# A nanobody on the helix and strand of a DUF4177 protein

The surface covered by this nanobody consisted mainly of a helix and a neighboring strand, with hydrophobic side chains between them and charged ones around the rim. It belonged to a DUF4177 domain-containing protein from unclassified Chloroflexota.

Target sequence: MQPFEYTRRHLRKDEMAARFDKVVGEMNEAGWELARIVPTYGYIRTFWEQQGRGPFNGSYLVFRRQKQESEVL

Starting nanobody: QVQLVESGGGSVQAGGSLRLSCAASGSIFSVNIMGWYRQAPGKQRELVAAIASDGSAYYADFVKGRFTISRDNAKNTVYLQMNSLKPEDTAVYYCKALIRLSRGPLRNDPYWGQGTQVTVSS

A model of the two together, with the target as the first chain:
Amino acid sequence: MQPFEYTRRHLRKDEMAARFDKVVGEMNEAGWELARIVPTYGYIRTFWEQQGRGPFNGSYLVFRRQKQESEVL
Amino acid sequence: QVQLVESGGGSVQAGGSLRLSCAASGSIFSVNIMGWYRQAPGKQRELVAAIASDGSAYYADFVKGRFTISRDNAKNTVYLQMNSLKPEDTAVYYCKALIRLSRGPLRNDPYWGQGTQVTVSS
């Protein structure tokens, strides 16, 4: 069993296309692999809701790497 | 070594559907992120969709719910279901994956497929 540590980077919707590969590449070179992509939403008041989730506005890119240099097998 | 092989491209009328597949084969320890890119004549290659190992996905804004990316981790294969196709979706579609080799450094490196043509007629 290998414990992981996690970190994240947020990309706005309009920068995803331009920066996705760069951010993933830089994190990968630093030993982090992309584990999850989490959509983010703005805050907006809709006709049917007083307060609620707005339109998609980007994503958190969640990265992981192993905490320990060795693993007991 | 590692090879990405795309399939499923072709010609279709506007409003139609196509399903692209991309299988990674070779001396693979693991496949991390997989994704689809496209390049239309005279334009730069652009990200269409990406999928992380846990199945979570990102879609470019122009997709607008028409495409679905999925993956089969047991087969190291990524799919792109394209519905409601438009003439502006005409492009060569490329598969990309970050792959860690069975033998070699403990890092993921980028690999690209050769591309598959998608043509949408009005």
């Amino acid at each position: 069993m290998q414990p992981f540590e996690y970190t994240r980077r947020h990309l706005r919707k309009d920068e995803m296309a331009a920066r996705f590969d760069k951010v993933v590449g830089e994190m990968n070179e630093a030993g982090w692999e992309l584990a999850r992509i989490v959509p983010t939403y703005g805050y907006i008041r809709t006709f049917w809701e007083q307060q609620g989730r707005g339109p998609f506005n980007g994503s958190y890119l969640v990265f992981r790497r192993q905490k320990q240099e060795s693993e007991v097998l | 070594q590692v090879q990405l092989v795309e399939s499923g491209g072709g010609s279709v009328q506007a409003g139609g559907s196509l399903r692209l597949s991309c299988a990674a084969s070779g001396s693979i320890f693991s496949v991390n992120i997989m994704g689809w890119y496209r390049q239309a004549p005279g334009k730069q290659r652009e990200l269409v969709a990406a999928i992380a190992s846990d199945g979570s996905a990102y879609y470019a804004d122009f997709v607008k719910g028409r495409f679905t990316i999925s993956r089969d981790n047991a087969k190291n294969t990524v799919y792109l279901q394209m519905n409601s196709l438009k003439p502006e979706d005409t492009a060569v579609y490329y598969c990309k994956a970050l792959i860690r080799l069975s033998r070699g450094p403990l890092r993921n490196d980028p690999y690209w497929g050769q591309g598959t043509q998608v043509t949408v007629s009005s």

Every structure and binding effect described here was computed, and none was measured. Residues are numbered sequentially along each chain, without an antibody scheme. Each trial was made from the best design so far, called the working design, and compared with it.

In the starting model, the binder's CDR2 loop lay along the target strand at R36 and I37. Binder residues I33, L47 and A50 gathered around F20 on the target helix, while the binder's K96 and D61 formed salt bridges with target D21 and K13, respectively.

## CDR3 and the strand beneath CDR2

Binding to the target, given S102F in CDR3, was predicted to stay about level. Neither serine nor phenylalanine held a steady contact there, so the added ring apparently had nothing to rest against. The salt bridge from binder D61 to target K13 disappeared at no evident cost. The substitution was not kept.

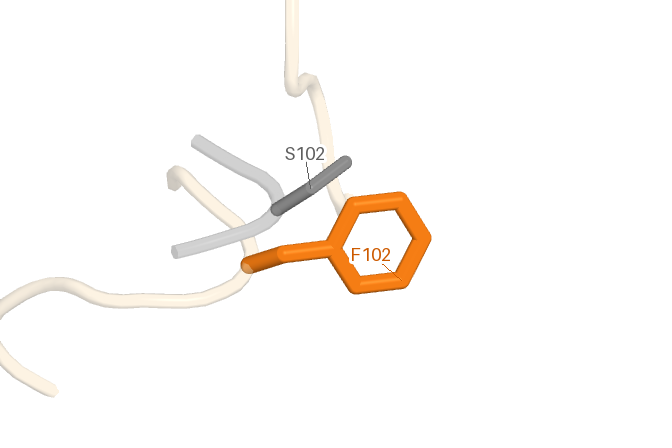
S102F, with no target residue near enough to draw; close-ups show the old side chain in gray, the new one in orange and target residues in blue. These views use one predicted model apiece and draw its polar contacts as dashes; only those that persist from model to model count as bonds in the text.

Introduced into CDR2, A52P gave a weaker predicted affinity. Alanine sat against target R36 and I37, and proline extended that contact to L34 and A35. Touching more of the strand did not help, perhaps because proline restricts the backbone and removes an amide hydrogen. Alanine stayed.

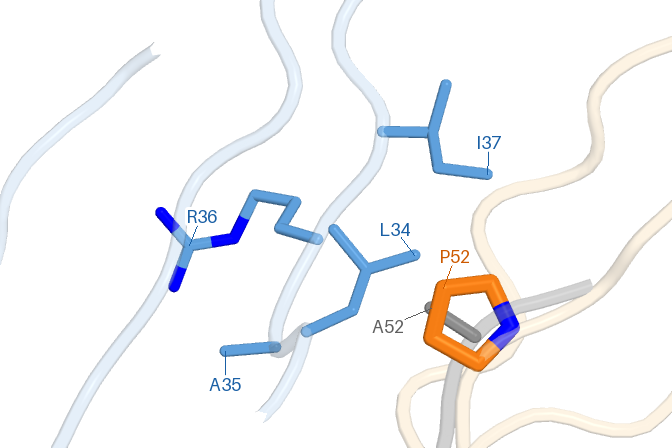
A52P beside target L34, A35, R36 and I37.

With N108F in CDR3, affinity for the target was expected to decrease. The asparagine had hydrogen bonded to target E33 and made a backbone hydrogen bond to target N28, whereas phenylalanine merely leaned on E33. A nonpolar ring beside a carboxylate was probably poor compensation for those bonds, and N108 was retained.

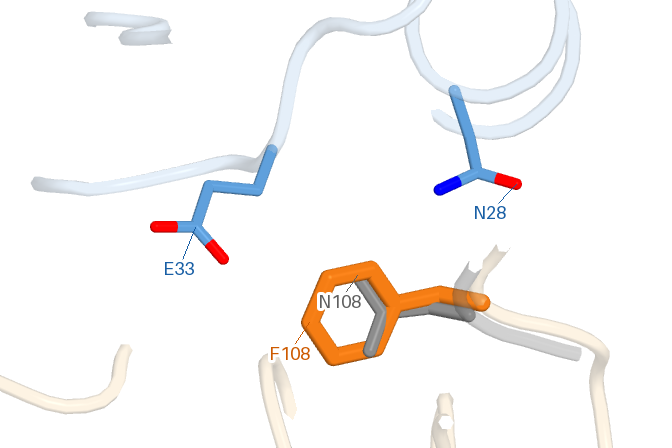
N108F with target N28 and E33.

Next came A52D in CDR2, predicted to bind far more loosely than the working design. Alanine had fitted against target R36 and I37, but the aspartate variant could not be placed with confidence. Although a nearby arginine might seem to welcome an acid, this result and the proline one suggested a snug site with little room for either bulk or a carboxylate and its water.

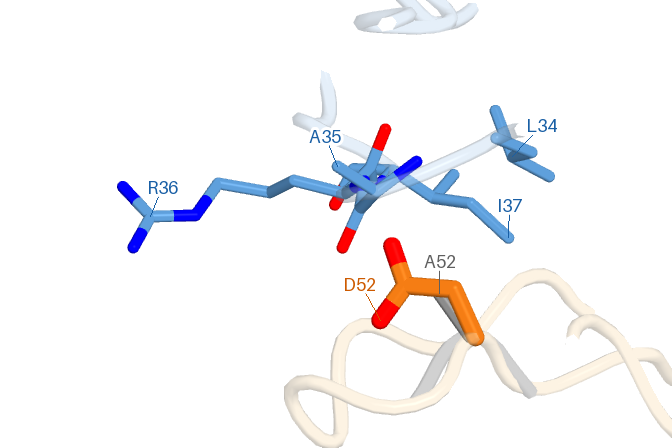
A52D, laid onto the working design's pose, with target L34, A35, R36 and I37.

## CDR2 around target R36 and I37

Predicted binding dropped sharply given D54G and Y58R together in CDR2. Binder D54 had formed a salt bridge with target R36, and binder Y58 had covered target M16, I37 and F56. The variant had no reliable pose. It removed a charge pair and put a charged group where a ring had met a hydrophobic patch, and either change could have done the damage.

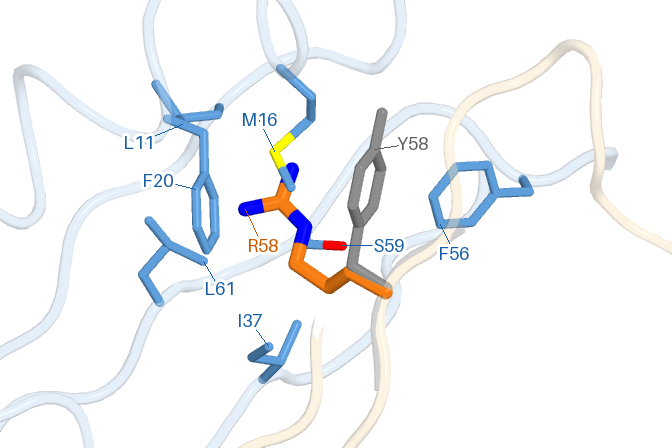
Y58R, overlaid on the working design's pose, among target residues including M16, F20, I37 and F56.

Introduced together into CDR2, S53K and Y58F left the computed affinity about the same. Serine had only grazed target A35, and lysine found no lasting partner. Phenylalanine kept the tyrosine's contacts with target M16 and I37 while exchanging F56 for F20, which suggested that the ring mattered more than its hydroxyl. Elsewhere, binder L106 met target E33, and binder N108 lost its backbone bond to target N28. The pair was not adopted.

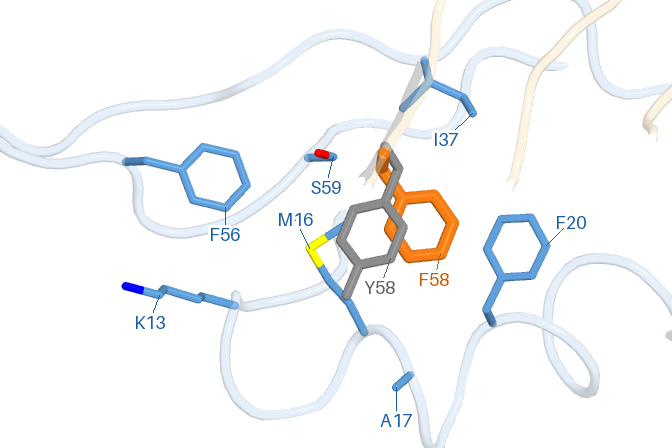
Y58F among target residues including M16, F20, I37 and F56.

With D54S and A57D in CDR2, affinity was expected to fall steeply. No dependable arrangement of the complex emerged. Serine could not supply the charge that had paired with target R36, and the new aspartate replaced an alanine that had brushed hydrophobic target I37. Moving the acid along the loop evidently did not preserve its role, though the two effects could not be separated.

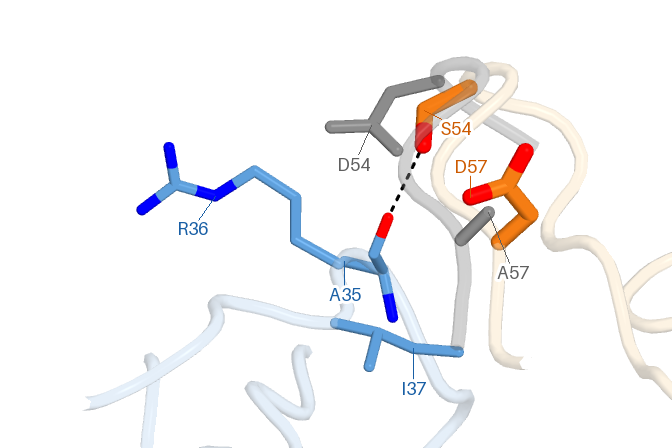
D54S and A57D with target A35, R36 and I37.

The CDR2 substitution S56T was predicted to be about indistinguishable from the working design. Like serine, threonine touched target I37 and hydrogen bonded to its backbone, and it also reached target R36. Keeping a small side chain with a hydroxyl probably explained the tolerance. With no clear gain, serine remained.

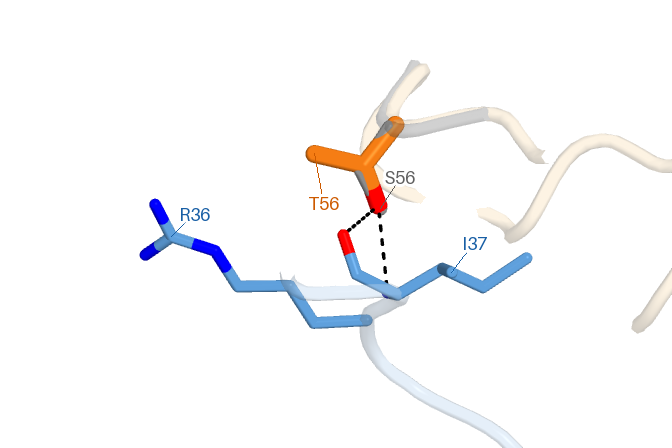
S56T beside target R36 and I37.

Modelled binding, given S56W at the same position, dropped a long way. The variant found no convincing placement, so its contacts were unknown. Tryptophan lacks the hydroxyl with which serine and threonine could bond to the backbone of target I37, and it was probably too large to lie so close to the strand.

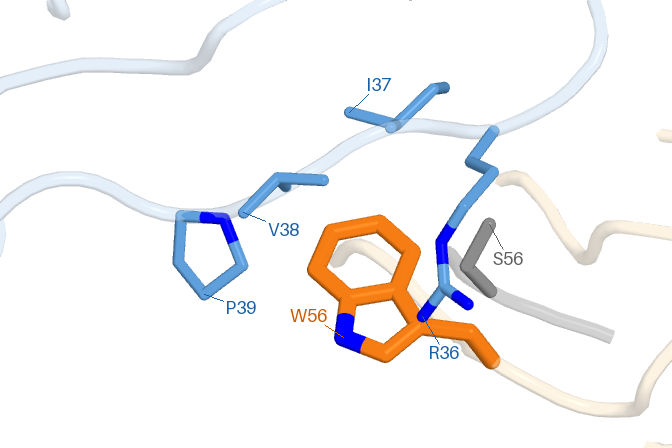
S56W with target R36, I37, V38 and P39.

Introduced as a pair, N32I in CDR1 and D54S in CDR2 severely compromised the predicted affinity. Binder N32 had hydrogen bonded to the backbone of target L34, which an isoleucine side chain cannot do, and serine again removed the charge facing target R36. The pose was uncertain, and neither substitution could be blamed alone. The starting sequence was still the working design.

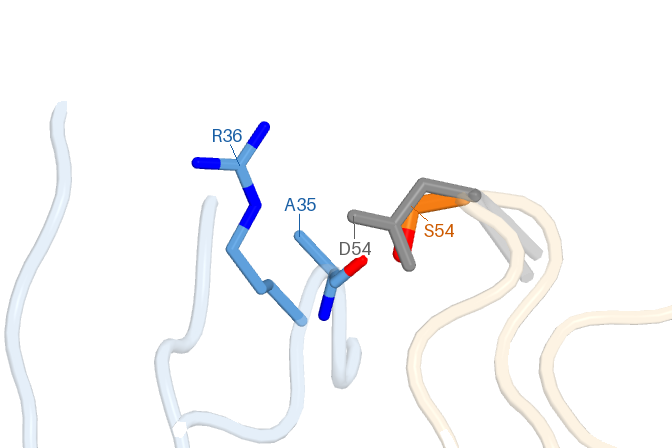
D54S, laid onto the working design's pose, with target A35 and R36.

## CDR3 and the charged rim

With G104R in CDR3, affinity for the target was expected to increase. Neither glycine nor arginine touched the target consistently, so the contacts did not explain the gain. Longer-range attraction to acidic target residues such as E29 and E33 was one possibility, and a less flexible loop was another. G104R was carried forward into the working design.

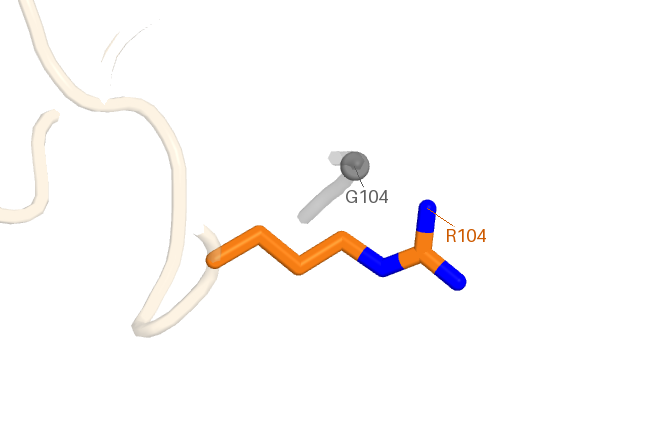
G104R, with the previous binder laid onto the new pose and no target residue close enough to draw.

Nearby in CDR3 came R100Y, predicted to bind much more loosely than the new working design. The arginine had formed a salt bridge with target E33, whereas tyrosine only skimmed target W32 and E33. Binder D61 also lost its bridge to target K13. As with N108F, an aromatic ring seemed a poor replacement for a polar partner of E33, and the arginine stayed.

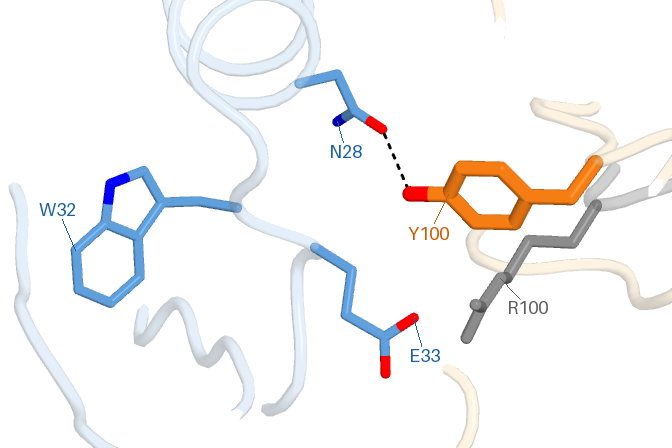
R100Y with target N28, W32 and E33.

Computed binding fell heavily given D54L alone in CDR2. Leucine lay against target A35, R36 and R64 and made a backbone hydrogen bond with A35, but the salt bridge to R36 was gone. Binder N32, A52 and S53 gained contacts along the strand, while binder D61 parted from target K13.

The added contacts did not rescue the variant, which was set aside. Every trial that removed D54 had fared much worse, and this single substitution gave the clearest sign that its charge mattered.

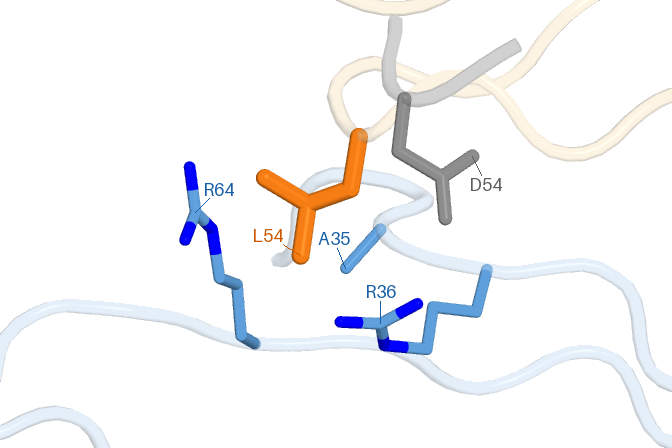
D54L with target A35, R36 and R64.

## The helix face and the adjoining strand

Introduced into CDR1, M34E improved the predicted affinity. Methionine had made no steady contact with the target, while glutamate hydrogen bonded to N28 on the target helix. The binder also shifted. Its I33 left target F20 and L34, and its D61 stopped packing against target K13, but CDR2 engaged the strand more closely: binder A52 touched target A35, and binder S53 and D54 made backbone-to-backbone hydrogen bonds with target L34 and A35, respectively.

The benefit may have come from this reseating as much as from the glutamate's own bond. M34E joined G104R in the working design.

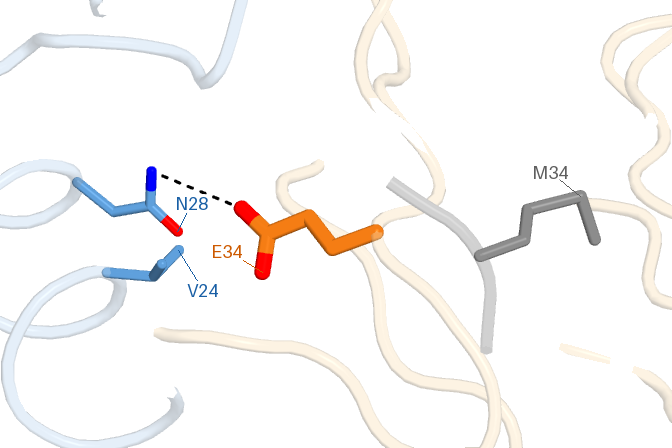
M34E with target V24 and N28.

With A57V in CDR2 and L98H in CDR3, affinity was expected to rise. Valine, like alanine before it, scarcely met target I37. Leucine had rested on target N28 and E33, whereas histidine lay against V24 and N28, a partly polar stretch of helix that may suit a polar ring.

Elsewhere, binder R107 reached target E29, binder S53 added a hydrogen bond to the backbone of target L34, and binder D54 packed against target A35. Hydrogen bonds from binder N32, E34 and R100 to target L34, N28 and G31, respectively, were lost. Neither substitution could be credited alone, and both were carried forward.

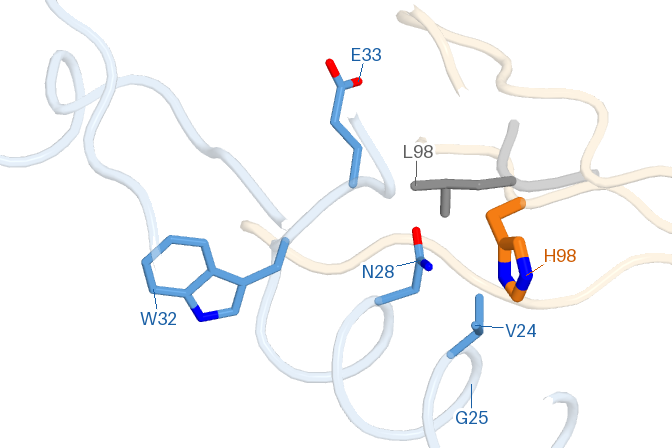
L98H with target V24, G25, N28, W32 and E33.

Back in CDR2, S56I was predicted to bind far more weakly than the working design, and the variant could not be reliably positioned. Isoleucine branches like the tolerated threonine, but it is larger and has no hydroxyl to offer the backbone of target I37. Together with the tryptophan result, this pointed to a need for a small hydrogen-bonding side chain. Serine was kept.

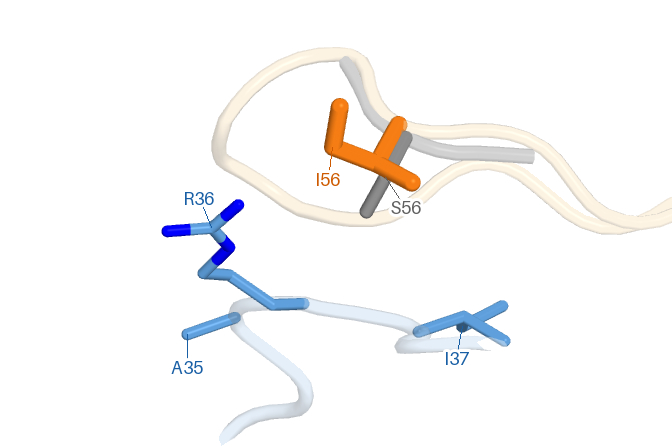
S56I with target A35, R36 and I37.

## The interface as a whole

The best design overall carried M34E, A57V, L98H and G104R. It was predicted to bind far better than the starting nanobody, and its interface was modelled with confidence.

Final sequence: QVQLVESGGGSVQAGGSLRLSCAASGSIFSVNIEGWYRQAPGKQRELVAAIASDGSVYYADFVKGRFTISRDNAKNTVYLQMNSLKPEDTAVYYCKAHIRLSRRPLRNDPYWGQGTQVTVSS

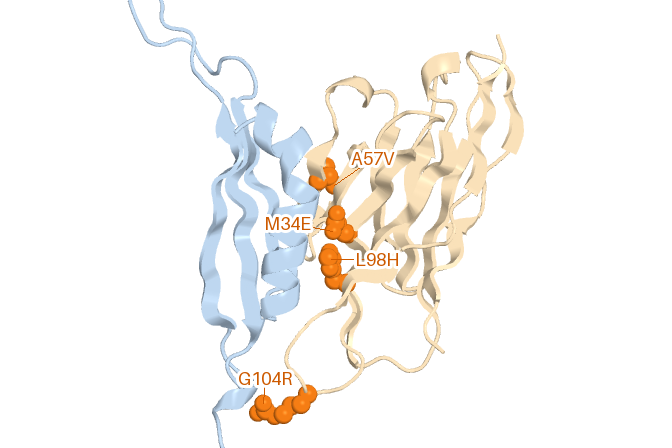
The final complex, with the target in pale blue, the binder in pale orange and the side chains changed by M34E, A57V, L98H and G104R as orange spheres.

Along the target strand, the predictions favored a closely fitted CDR2: a small alanine at binder position 52, an aspartate at 54 to pair with target R36, and serine or threonine at 56 to bond to the backbone of target I37. An aromatic ring at binder position 58 suited the patch around target M16 and I37. Binder L47 and A50 on target F20, and binder K96 opposite target D21, were in contact in both the starting and final models, though never varied.

Around target N28, E29 and E33, the predictions favored polar and basic partners, including the binder's R100 and N108, and H98 when paired with V57. Arginine at binder position 104 helped without a visible contact. Glutamate at 34 helped too, although in the final model it lay against target F20 and close to the like charge of D21, so its role remained uncertain.

The changes to avoid, by these predictions, were proline or aspartate at binder position 52, losing the acid at 54, bulky hydrophobic side chains at 56, and aromatic rings in place of the polar partners of target E33.